User: Which surface of 4-hydroxybenzoyl-CoA thioesterase, from Pseudomonadota, does this 79-residue minibinder cover?

Target: MSSFHWPIRVYYEDTDGGGVVYHANYLKFMERARTEWLRSLGFEQTELKSGMGIIFVVRGIDIQYKRPASFNDALTVVTTISKTGRSLLVFEQIVQRNNQIMTQATVEVACVSAADFKPVSIPQPIRLAMQAIYANNGV

Starting binder: SRELEIEYRRIRAELRRIIRNGGKERPLIRLLRKVVKSKAVSQAKRDLLREILEFLESGKVTPLEYDYFLWITKRILLN

The predicted pose of the binder on its target:
Amino acid sequence: MSSFHWPIRVYYEDTDGGGVVYHANYLKFMERARTEWLRSLGFEQTELKSGMGIIFVVRGIDIQYKRPASFNDALTVVTTISKTGRSLLVFEQIVQRNNQIMTQATVEVACVSAADFKPVSIPQPIRLAMQAIYANNGV
Amino acid sequence: SRELEIEYRRIRAELRRIIRNGGKERPLIRLLRKVVKSKAVSQAKRDLLREILEFLESGKVTPLEYDYFLWITKRILLN
């Protein structure tokens, strides 16, 4: 299972008065990484909404805060998909500093109609793009 | 084999020509019909390209979906 890596630099805006990343902001780092993962597959979310009538919404997050990150830390969000359903993607996301885990989460994301938020199937182009990553390592 | 390497290069060159000429659907379908049977292309790639071909041949692909399938084909064969 290949992983997607996205760099984050911690700025003062990300920290609380004690100089460490406010816990809710790890969710923002993870969301940026998922957005960039989807972009790396060739998909802009604005185009998916306007052209296919779908959006992705978070249904749930299980998150563990192990070690605080500080102002000016250079972090990496490592993203792996652990499960793909008809309308569901489950991400495993780790925020790390030099291979040390700062925060770890399981994130459930649903593909839904932009009009009524009802679950819909993940569009086939997105499925095929995910599968094509593995096929490019063919024999 | 040398024959398969030559065939693979020809497949890639043809896809580049199709893209240069506006990425039209009929030439892409003709290429994919050939590619899904070619031993010059790995089985994993052939299986994905066969799925794309089936969608294109269904006649129910929107212009946006076509653009995505063309992009995915490009990623499979040209990367």

Expert: It covers two neighbouring stretches of the target: the helix and loop residues from S40 to M52, and the helix from Q124 to N136. The binder's third helix lies against the latter, while its fourth helix spans both. All structures and outcomes here are computed predictions, untested by experiment.

User: Taking the best design so far as the parent each time, does the binder edit K45Y reduce binding to the target?

Expert: No, predicted binding holds. In the third helix, lysine rests against the target's A135 and N136. Tyrosine keeps both contacts and adds a hydrogen bond to N136, but the binder's R75 loses its backbone hydrogen bond to that residue. The changes may cancel, and the starting design remains the parent.

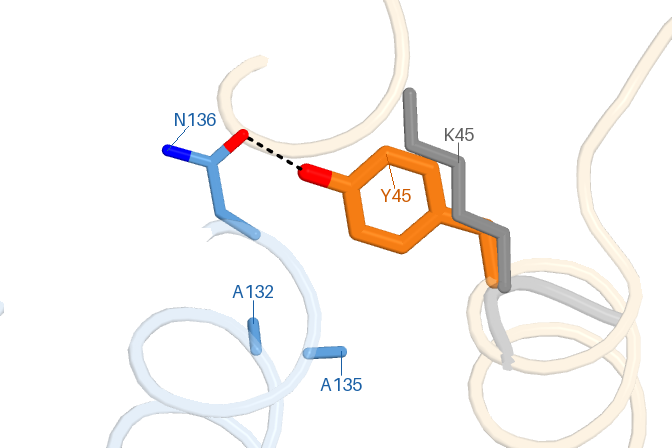
K45Y beside the target's A132, A135 and N136, with the old side chain gray, the new one orange and target residues blue. The close-ups each come from a single predicted structure, whose polar contacts are dashed; only those that persist from model to model count as bonds in the text.

User: Does L64D strengthen the binder's hold on the target?

Expert: No, predicted binding gets far weaker. This leucine in the fourth helix sits against the target's E47, G51 and M52, and with aspartate the binder has no reliable placement. A negative charge probably suits neither the nonpolar M52 nor the acidic E47. Leucine stays.

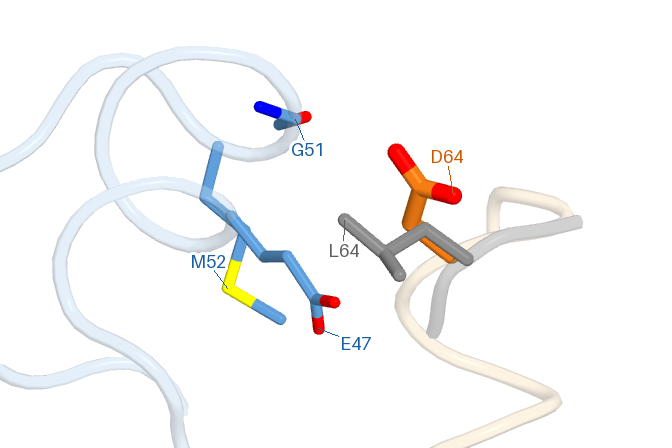
L64D with the target's E47, G51 and M52.

User: Is binding lower or higher after L64N?

Expert: Much lower, as modelled. Again the binder cannot be placed with confidence. Asparagine is neutral, so charge repulsion cannot explain both mutants. The likelier common cause is the loss of leucine's hydrophobic contact with the target around G51 and M52. The parent is unchanged.

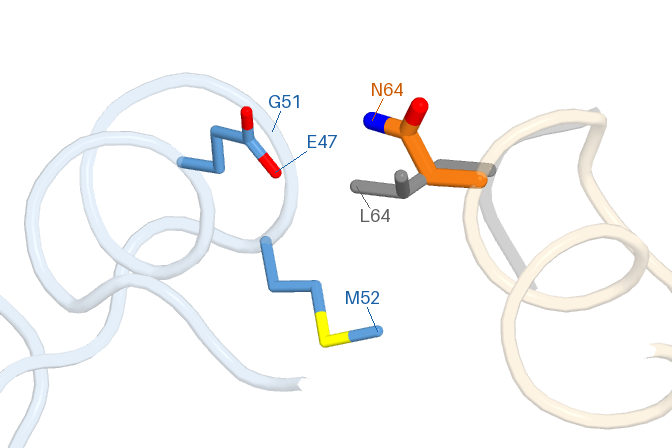
L64N with the target's E47, G51 and M52.

User: Would Y68F hurt how this binder sticks to the target?

Expert: Yes, it's predicted to hurt badly. From the fourth helix, Y68 nestles among the target's F43, L48, M52 and P125 and hydrogen-bonds to E47. Phenylalanine lacks only the hydroxyl, yet no dependable complex emerges. That suggests the hydrogen bond helps seat the ring, and tyrosine is retained.

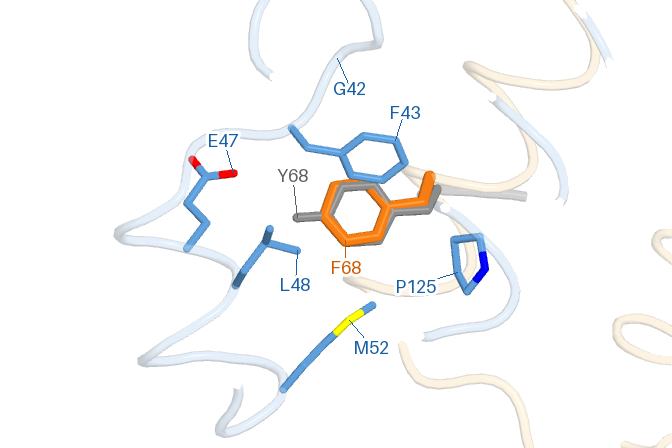
Y68F among the target's F43, E47, L48, M52 and P125.

User: Does F55A reduce binding?

Expert: No, it greatly increases predicted binding. Phenylalanine in the third helix presses on the target's Q124 and L128, whereas alanine only grazes Q124. The ring may have crowded this edge, keeping neighbouring side chains from settling. This mutant becomes the parent.

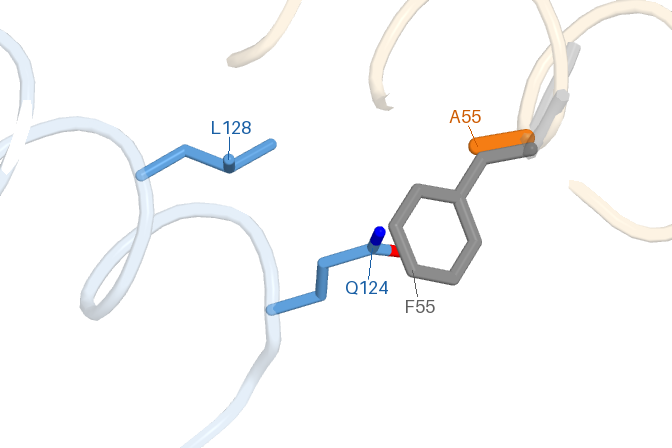
F55A next to the target's Q124 and L128.

User: Do Y68L and W71F together strengthen the binder's hold?

Expert: No, the computed hold is much weaker. Leucine at 68 still meets the target's F43 and P125 but gives up L48, M52 and the hydrogen bond to E47. The binder's E65 also loses touch with M52. Phenylalanine at 71, a turn along the helix, keeps tryptophan's contacts with the target's L41 and G42. The visible losses centre on 68, but either edit could contribute, and neither is kept.

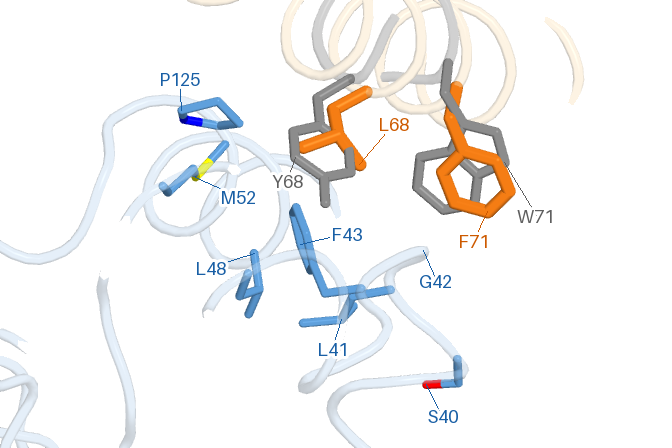
Y68L and W71F with the target's L41, G42, F43, L48, M52 and P125.

User: Is binding lower or higher after F69W?

Expert: Far lower, by prediction. The parent's F69, in the fourth helix, fits against the target's Q124, P125 and L128, while the mutant finds no convincing bound position. Tryptophan's larger ring system may not fit so close to the target helix. Phenylalanine stays.

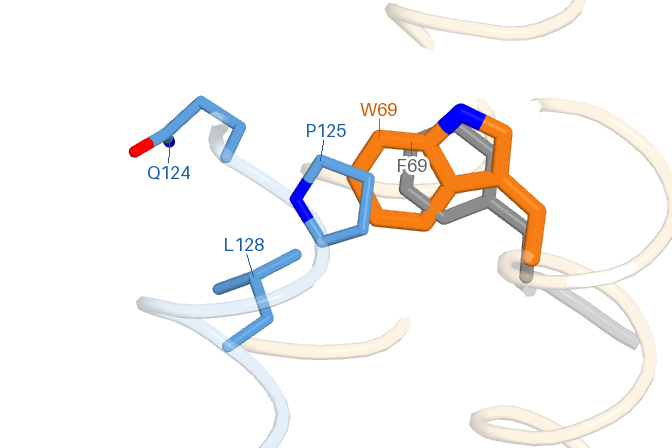
F69W against the target's Q124, P125 and L128.

User: Would D67R hurt binding?

Expert: No, it's actually expected to help. Aspartate at this fourth-helix position makes no consistent target contact, while arginine just reaches the target's E47. Replacing a negative charge with a positive one near that glutamate plausibly helps even with so little contact. D67R joins F55A in the parent.

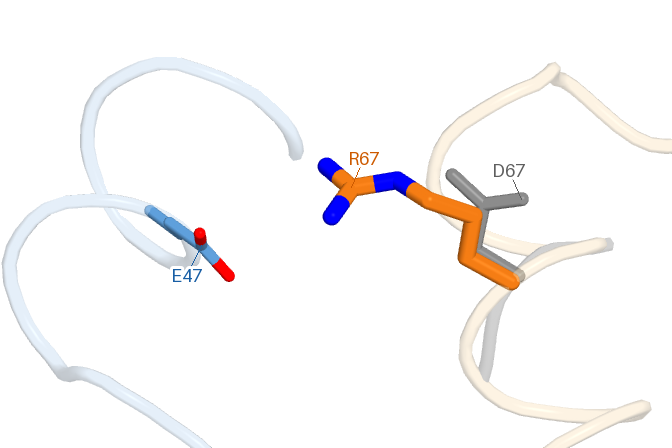
D67R near the target's E47.

User: Do K45V and E65M together reduce binding?

Expert: Yes, they sharply reduce predicted binding. In the parent, K45 lies on the target's A135 and N136, and E65, in the fourth helix, touches the target's M52. The mutant's placement is too uncertain to show new contacts. Valine is short and less suited to helices, and methionine removes a charge, but their effects cannot be separated. Both edits are dropped.

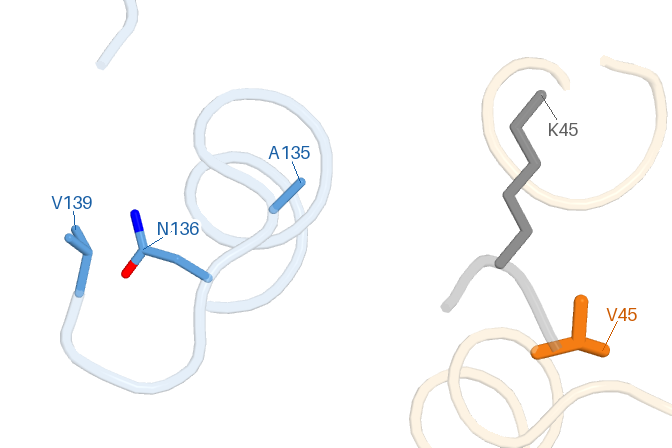
K45V with the target's A135, N136 and V139.

User: Do Y68L and F69H strengthen the binder's grip?

Expert: No, the modelled grip gets far weaker. Leucine again keeps only the target's F43 and P125. Histidine, smaller and more polar than phenylalanine, keeps the target's P125 but loses Q124 and L128. Contact thins at both positions, so both may matter. The parent stands.

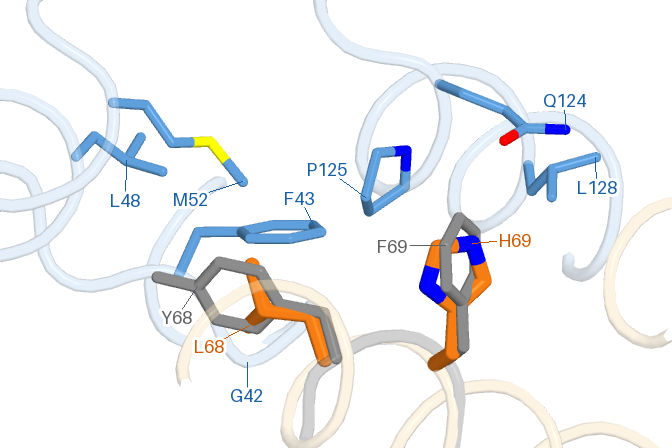
Y68L and F69H with the target's F43, L48, M52, Q124, P125 and L128.

User: Is binding lower or higher after L48I with I72T?

Expert: Higher, in the prediction. In the binder's third helix, isoleucine at 48 keeps leucine's contacts with the target's Q131 and A132 and adds L128. In the fourth, I72 sat firmly on the target's P125, L128 and A129, whereas threonine only brushes these and A132. The binder's F69 also loses its contact with L128. The two helices may share this surface more comfortably, though neither edit can be credited alone. Both enter the parent.

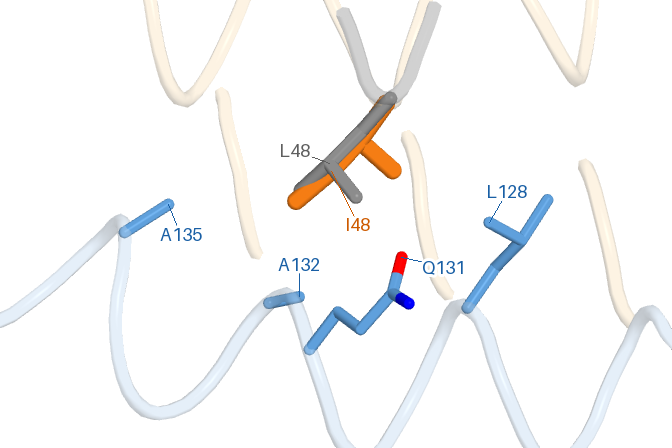
L48I beside the target's L128, Q131, A132 and A135.

User: Would T72F with I76S hurt how the binder sticks?

Expert: Yes, a large loss is predicted. The parent's T72 skims the target helix, and its I76, a turn later, rests on the target's A132. The mutant has no trustworthy docked arrangement. Phenylalanine may overfill one spot, serine may leave the other without hydrophobic cover, or both. Neither is carried forward.

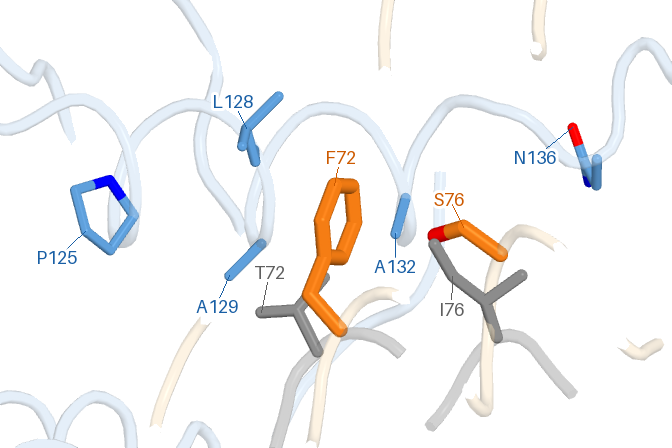
T72F and I76S along the target's P125, L128, A129, A132 and N136.

User: Do R30E and Y68I reduce binding?

Expert: Yes, they reduce computed binding. Position 30, in the binder's second helix, has no stable target contact before or after. Isoleucine at 68 keeps the target's F43 and P125 but loses L48, M52 and the bond to E47. Elsewhere, the binder's L64, T72 and R75 gain contacts with the target's M52, A129 and I133 respectively, while its A44 leaves the target's A135. The result fits a need for tyrosine, though the charge reversal could also matter. The parent is retained.

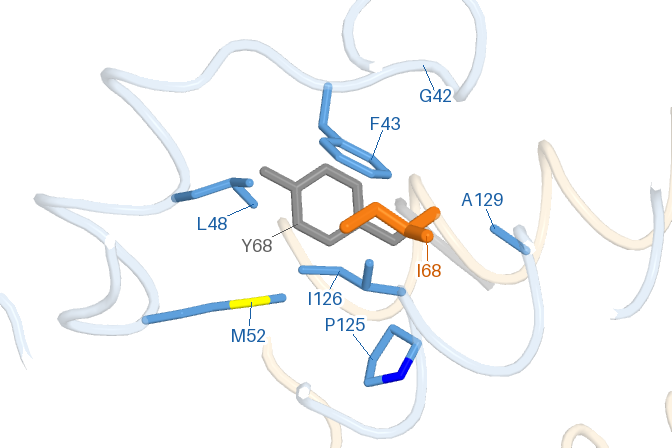
Y68I among the target's F43, L48, M52 and P125.

User: Does E51Y strengthen the hold on the target?

Expert: No, predicted binding gets much weaker. In the parent's third helix, E51 hydrogen-bonds to the target's Q124, forms a salt bridge with R127 and leans on L128. Tyrosine touches Q124 and L128 but makes neither polar interaction. The binder's F69 regains L128, which apparently cannot compensate. Glutamate stays.

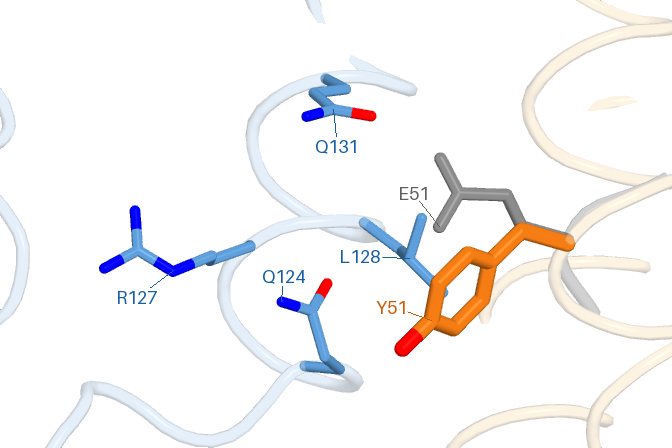
E51Y with the target's Q124, R127, L128 and Q131.

User: Is binding lower or higher after N79V?

Expert: Far lower, as computed. N79, in the loop at the binder's very end, makes only glancing contact with the target's N136, and the valine mutant cannot be positioned reliably. So light a contact doesn't explain so large an effect. Asparagine is kept.

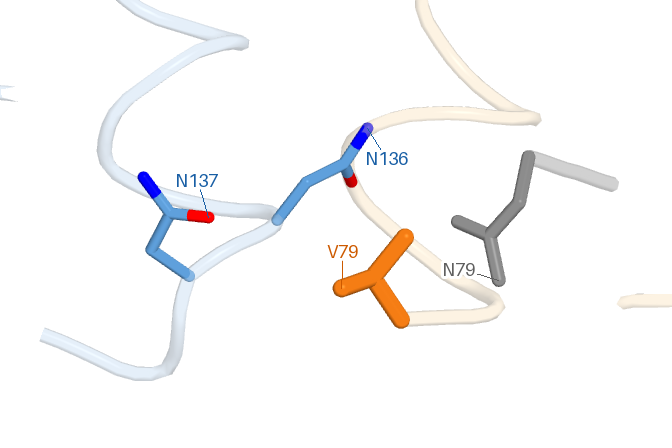
N79V, laid onto the parent's pose, near the target's N136 and N137.

User: Would L64K hurt binding?

Expert: Yes, it's predicted to hurt a great deal. Lysine trades leucine's packing against the target's E47 and G51 for a salt bridge with E47. The binder's R75 gains a hydrogen bond to the target's S40 backbone, but its Y68 loses the one to E47. As with aspartate and asparagine, lost hydrophobic contact is a likely cause, and lysine may also compete with the tyrosine for E47. The edit is left out.

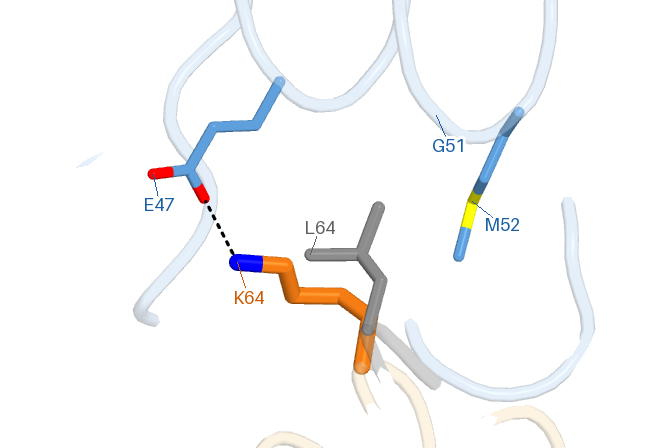
L64K with the target's E47, G51 and M52.

User: Which design is best overall?

Expert: The parent carrying L48I, F55A, D67R and I72T. It is predicted to bind far better than the start, with a confidently modelled interface.

Final binder: SRELEIEYRRIRAELRRIIRNGGKERPLIRLLRKVVKSKAVSQAKRDILREILEALESGKVTPLEYRYFLWTTKRILLN

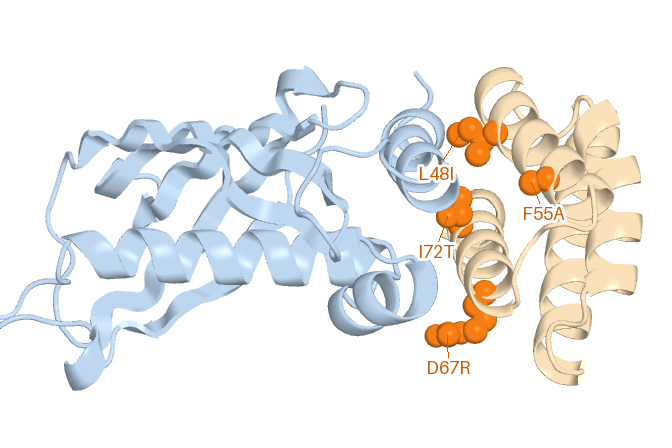
The whole final complex, with the target pale blue, the binder pale orange and the side chains that differ from the start as orange spheres.

User: What does this target want from a binder?

Expert: The predictions favor tyrosine at binder position 68, with its ring among the target's F43, L48, M52 and P125 and its hydroxyl bonded to E47. Beside it, they favor hydrophobic leucine at 64 and phenylalanine at 69. Complementary charges flank this core: in the final model, the binder's E51 forms a salt bridge with the target's R127, and its R67 with the target's E47.

Along the target helix, they favor a small alanine at binder position 55 and, as a pair, isoleucine at 48 with threonine at 72. The binder's A44, K45, R75 and I76 hold the rest of that helix, and its W71 covers the target's L41 and G42, though their separate importance is less clear.

They argue against polar or charged residues at 64, replacing Y68, and bulky rings at 51 or 55. Tryptophan at 69 and valine at 79 also fare poorly, as do the pairs K45V with E65M and T72F with I76S. An added hydrogen bond, salt bridge or larger side chain should be weighed against the contacts it displaces.